Interviewer: The target is acylphosphatase from Lactobacillaceae: MKPTLELIAFGTVQGVGFRWATKQIADQLGLNGSVTNLADGSVKILAQGDHHKLDQLVQQIKTAPTSAAEVTDVSLRFIKHDEFKGFSVN

The starting minibinder is: MTIYLAIYEFPSGRVHGYVLVDYSDGLFADITFRMDKEKYKEKREEILREARERIEEIERLDPDDPEDRERIEEIMEEMKEDFERQ

Structure prediction before any mutation:
Amino acid sequence: MKPTLELIAFGTVQGVGFRWATKQIADQLGLNGSVTNLADGSVKILAQGDHHKLDQLVQQIKTAPTSAAEVTDVSLRFIKHDEFKGFSVN
Amino acid sequence: MTIYLAIYEFPSGRVHGYVLVDYSDGLFADITFRMDKEKYKEKREEILREARERIEEIERLDPDDPEDRERIEEIMEEMKEDFERQ
């Protein structure tokens, strides 16, 4: 089990390339985890890795990873989760 | 033992953050918190000074001592209350 950041992003985050951009950022930062569209229109990100890299991920998500996306708010928490291998789009 | 504090401001009018204490042995302690953005902007220096004082208190504890680990978690819960009181 590893400390895992759960970030749920709210705003204009579905249908705007957000999950793919999140995967590209996570891969570049060396973070493992997943990104998933939720039924309420939000996007859930689970991320594991170095905390300085996690902060960089959140900053990039906060400032919107695509020109079409807008993150107006988030929900953050740490959970325990099995180790991810790579970063997947679900 | 490494201690991380992160604070993020959002257009919704909310500020979200966390404190994470990484014990470096695979275990960790954490809190997450929310604040009103306008109140955070108004009292930012005071809020950050108080958080730094709590972090320094944690830094003086021994993470290999179980009583000190309990004290670290108590301090972190006090920090959450401090942040969310704003």

Designer: All structures and binding outcomes here are computed, not measured.

Interviewer: The first variant makes Y8->H and P11->Y in the binder. Y8, on strand 1, hydrogen-bonds to target D55 and touches V58, Q59, K62 and L76; loop residue P11 touches target T72. What happens?

Designer: It ranks far worse than the start, our reference until something beats it. No reliable pose emerges. Histidine may be too small to fill tyrosine's place, but either change could be responsible.

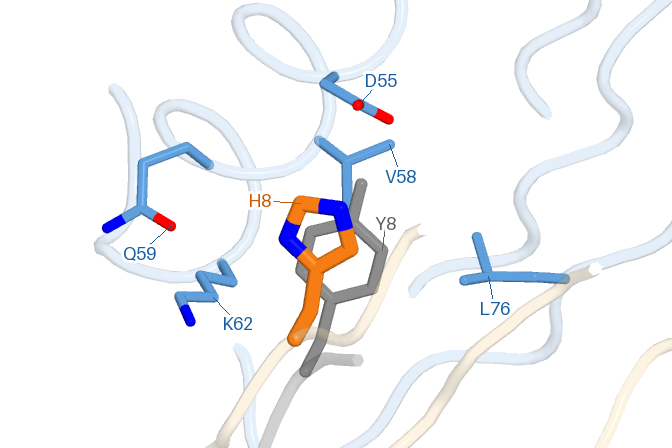
Y8->H beside target D55, V58, Q59, K62 and L76, with the old side chain gray, the new one orange and target residues blue. The close-ups each come from a single predicted structure, whose polar contacts are dashed; the text follows the consensus of the predictions, so the two can differ.

Interviewer: What about T32->I, on strand 3, where threonine rests against target R77?

Designer: It underperforms badly in silico, and the binder cannot be placed with confidence. This spot may need a hydroxyl, or lack room for isoleucine.

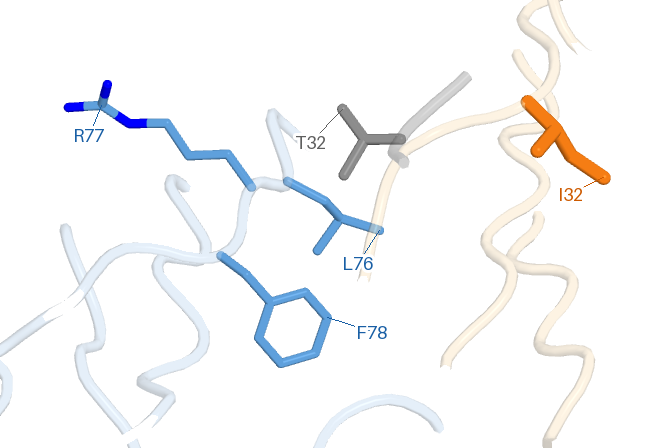
T32->I overlaid on the earlier pose, near target L76, R77 and F78.

Interviewer: Binder loop residue S12 hydrogen-bonds to target D73 and the backbone of T72. How does S12->D fare?

Designer: The modelled interaction gets much weaker, with no dependable pose. A carboxylate beside target D73 probably replaces a hydrogen bond with charge repulsion.

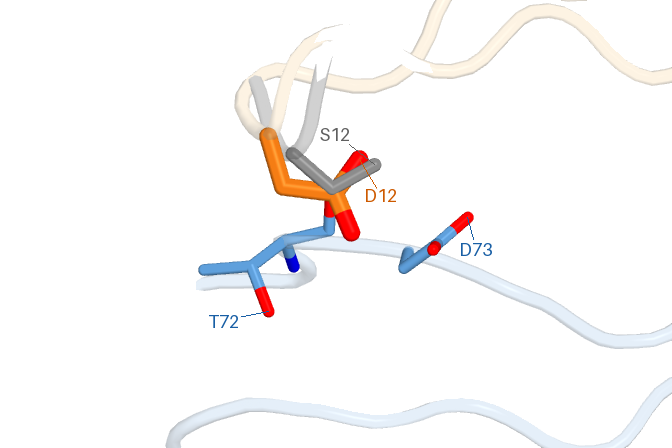
S12->D overlaid on the earlier pose, near target T72 and D73.

Interviewer: And Y18->H with L20->V? Both original residues lie on strand 2, against target F78.

Designer: That variant is far inferior by the score, and its placement is uncertain. Shrinking both side chains may leave the target's aromatic ring poorly covered.

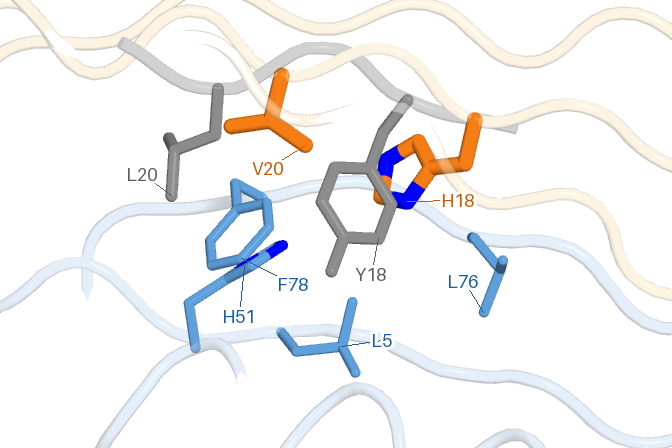
Y18->H and L20->V with target L5, H51, L76 and F78.

Interviewer: P11->L and S12->A alter the loop that meets target T72 and D73. What follows?

Designer: It ranks worse. L11 makes no lasting contact, A12 only grazes target T72, and binder F10 loses target T72 and D73. Without serine's hydrogen bonds, proline's rigidity, or both, the loop probably comes loose.

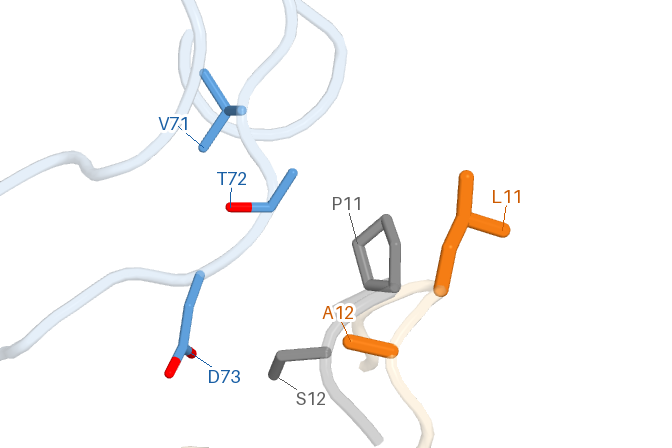
S12->A and P11->L with target V71, T72 and D73.

Interviewer: Next come Y4->H and F10->Y, on strand 1. Y4 touches target H51, while F10 nestles against target K62 and V71 through V74.

Designer: The pair is expected to reduce affinity sharply. No trustworthy pose remains. The added hydroxyl may not fit at position 10, though the change at 4 could matter too.

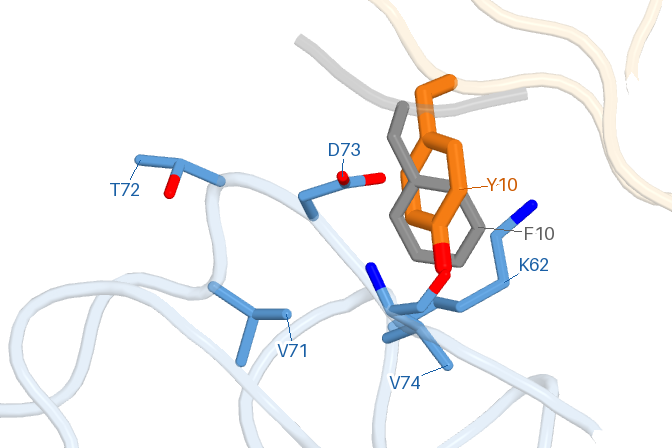
F10->Y with target K62, V71, T72, D73 and V74.

Interviewer: What of D30->S and T32->S? On strand 3, D30 leans on target F78, and T32 on target R77.

Designer: This variant outperforms the start in silico and becomes the reference. S32 keeps that contact and hydrogen-bonds to the backbone of target L76, while S30 just brushes target F78. Binder H16 and F28 gain packing against target D73 and F78, respectively. Small polar residues may let the sheet settle closer, consistent with the isoleucine result, but neither serine is tested alone.

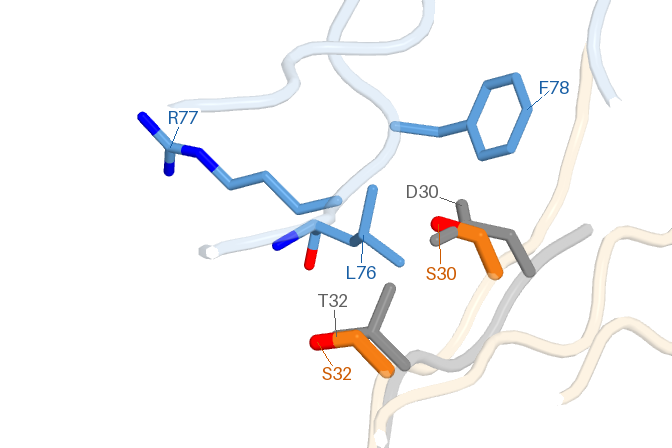
T32->S and D30->S with target L76, R77 and F78.

Interviewer: Then L20->P with F28->L? L20 meets target F78, and F28, on strand 3, spans target P3, F78, I79 and K80.

Designer: It ranks far below the reference and has no convincing pose. Proline removes a backbone hydrogen-bond donor and probably disrupts strand 2, while leucine may cover less surface than the ring.

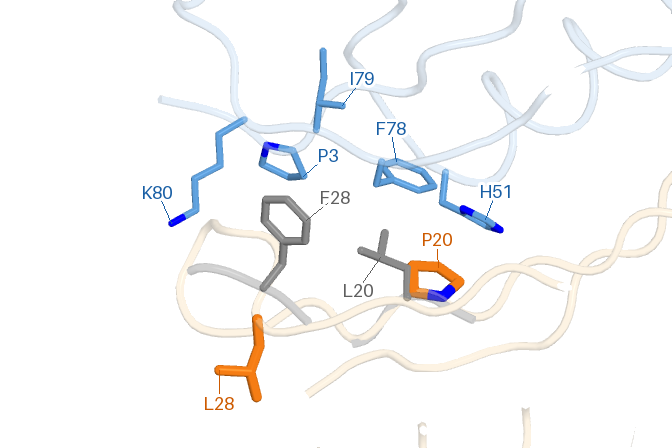
F28->L and L20->P overlaid on the earlier pose, near target P3, H51, F78, I79 and K80.

Interviewer: How about L20->I alone, at that same contact with target F78?

Designer: The modelled interaction gets stronger, making this the reference. I20 touches both target F78 and H51, although binder Y18 loses its contacts with that histidine and S12 loses one hydrogen bond to target T72. Isoleucine's branched shape suits strands and, unlike valine, retains leucine's bulk, which may explain the gain.

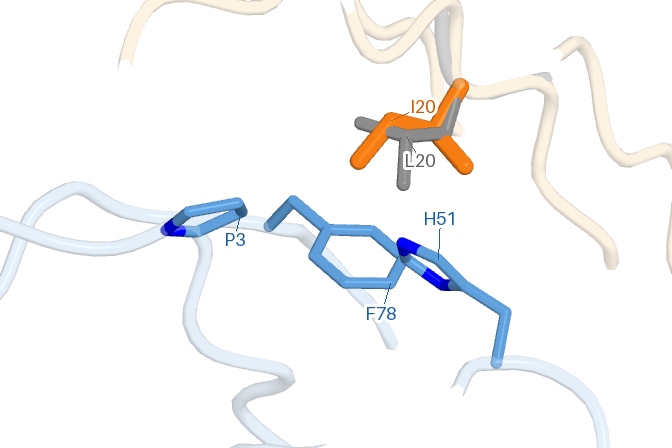
L20->I with target P3, H51 and F78.

Interviewer: Also on strand 2 are V15->A and H16->R. V15 has no stable target contact; H16 touches and hydrogen-bonds to target D73 and V74, the latter through its backbone.

Designer: Together they are expected to enhance affinity, and both join the reference. R16 keeps the backbone bond and forms a salt bridge with target D73, which binder R14 gives up. A15 still has no steady partner. Binder S30 gains packing against target F78, while F10 loses target V71 and S32 loses target R77. The new charge pairing plausibly helps, but its effect cannot be separated from alanine's.

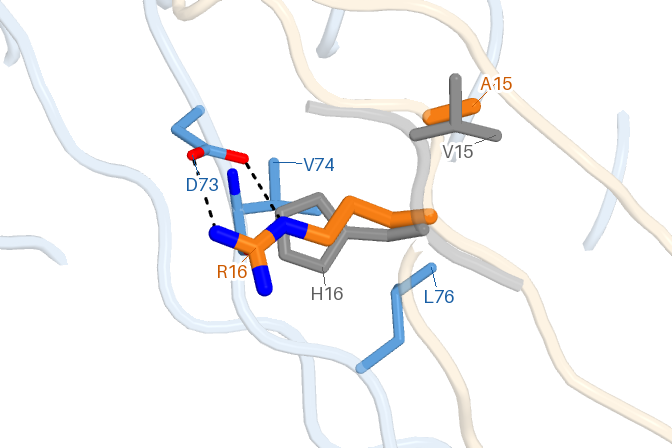
H16->R and V15->A with target D73, V74 and L76.

Interviewer: Binder loop residue L27 only skims target K80. What does L27->D do?

Designer: It ranks about the same, so the reference stays. D27 forms a salt bridge with that lysine, while binder S30 loses packing against target F78. A peripheral charge pair may barely repay the cost of displacing water.

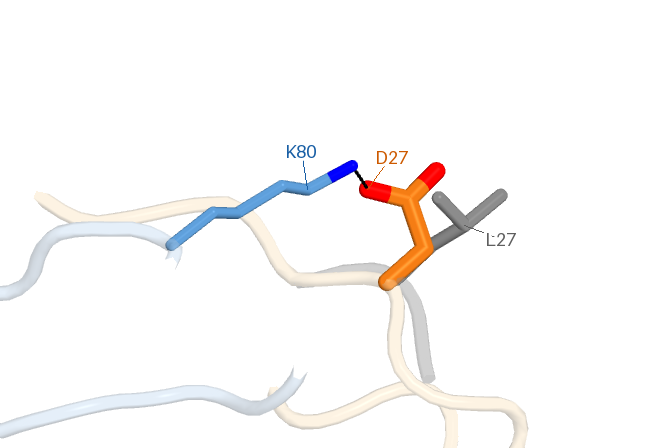
L27->D with target K80.

Interviewer: And D22->L with D65->S? D22, on strand 2, hydrogen-bonds to target H51; D65, in a loop, has no regular target contact.

Designer: The score is essentially level, and neither is kept. L22 touches target P3, S65 remains unengaged, and binder Y18 now hydrogen-bonds to target H51. Packing shifts elsewhere, with losses at binder Y8, F10 and I20, so the effects may cancel.

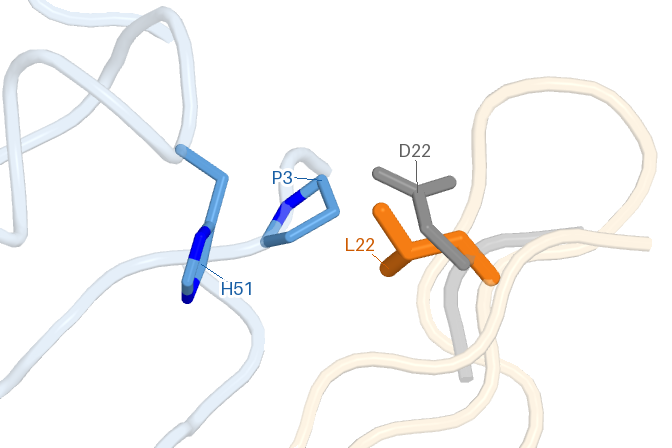
D22->L with target P3 and H51.

Interviewer: On strand 1, Y4 contacts target H51 and A6 grazes target D55. What comes of Y4->V and A6->T?

Designer: Predicted affinity hardly moves, and the reference stands. Both new residues keep those contacts, and binder Y18 adds one with target L76. Position 4 apparently needs no aromatic ring, at least alongside T6.

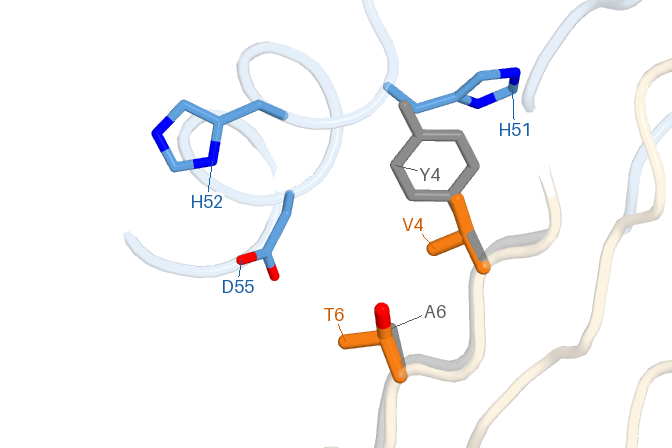
Y4->V and A6->T with target H51, H52 and D55.

Interviewer: What about R14->L, on strand 2, where arginine now only brushes target D73?

Designer: It performs comparably in silico and is not adopted. L14 is just as marginal. Binder R16 and Y18 gain packing, while F10 loses target T72. With R16 supplying the salt bridge, the charge at 14 seems dispensable.

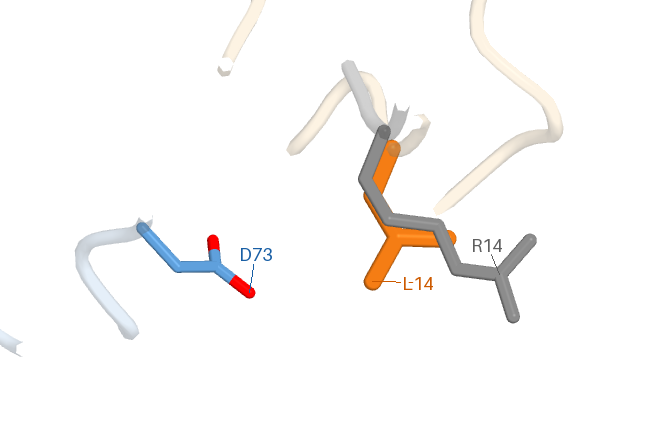
R14->L with target D73.

Interviewer: And F28->Y, where the ring lies across target P3, F78, I79 and K80?

Designer: It is inferior by the score. Y28 trades packing against target I79 for a hydrogen bond to its backbone, keeping the other contacts. That bond may not compensate for stripping water from the hydroxyl.

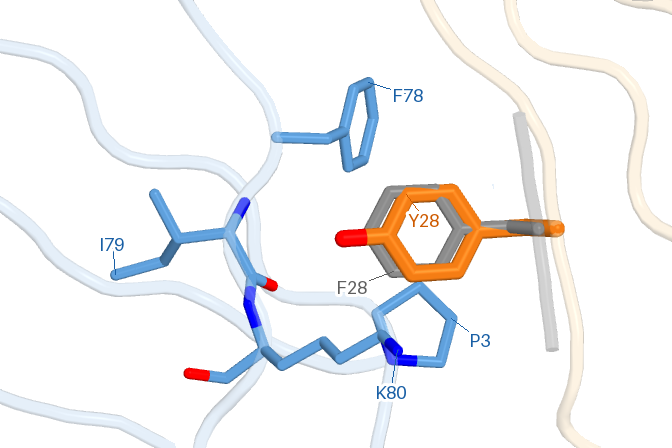
F28->Y with target P3, F78, I79 and K80.

Interviewer: How do Y8->F and Y18->F fare? Y8 hydrogen-bonds to target D55 amid V58, Q59, K62 and L76; Y18 touches target F78.

Designer: The modelled interaction becomes far weaker. Both rings keep their neighbors, but the hydrogen bond to target D55 disappears, and binder F28 loses target I79. That bond is a likely cause, although the hydroxyl at 18 may also matter.

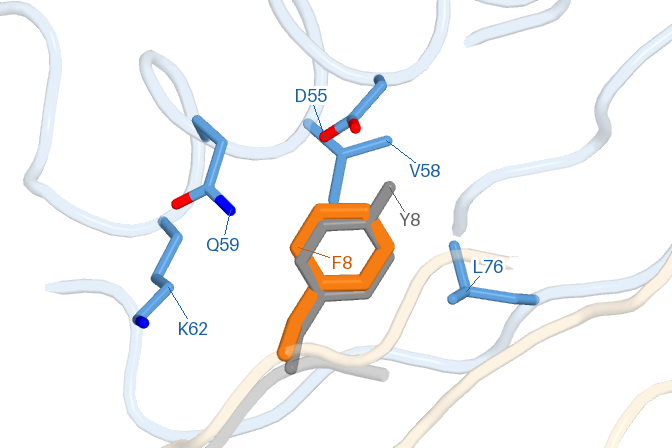
Y8->F with target D55, V58, Q59, K62 and L76.

Interviewer: Which design ranks best overall?

Designer: The one carrying V15->A, H16->R, L20->I, D30->S and T32->S. It ranks far better than the start, and its predicted interface is confident.

Its sequence is: MTIYLAIYEFPSGRARGYVIVDYSDGLFASISFRMDKEKYKEKREEILREARERIEEIERLDPDDPEDRERIEEIMEEMKEDFERQ

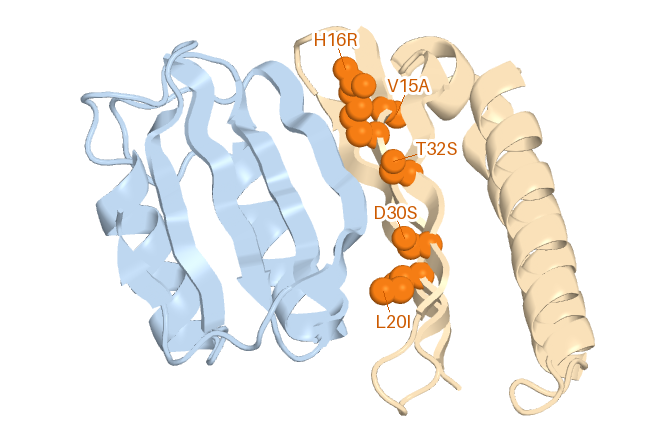
The final complex, with the target pale blue, the binder pale orange and side chains that differ from the start as orange spheres.

Interviewer: What does this target want from a binder?

Designer: The predictions favor a sheet that combines aromatic packing with well-placed polar groups. On strand 1, that means tyrosine at 8, reaching D55 on the target's helix, and phenylalanine at 10, against target K62 and V74. Around target T72 and D73, they favor the binder's P11 and S12 loop, with arginine at 16 to pair with the acid.

Target F78 is best covered by tyrosine at 18, isoleucine at 20 and phenylalanine at 28, with small serines alongside at 30 and 32. Several of these preferences rest on paired changes, so their individual weights are uncertain. Binder positions 4, 6, 14, 22, 27 and 65 appear more forgiving.

The predictions argue against an acid at 12, proline within strand 2, smaller residues at both 18 and 20, extra bulk at 32, a hydroxyl at 28, and removing the hydroxyls at both 8 and 18. An added hydrogen bond or salt bridge does not by itself guarantee stronger predicted binding.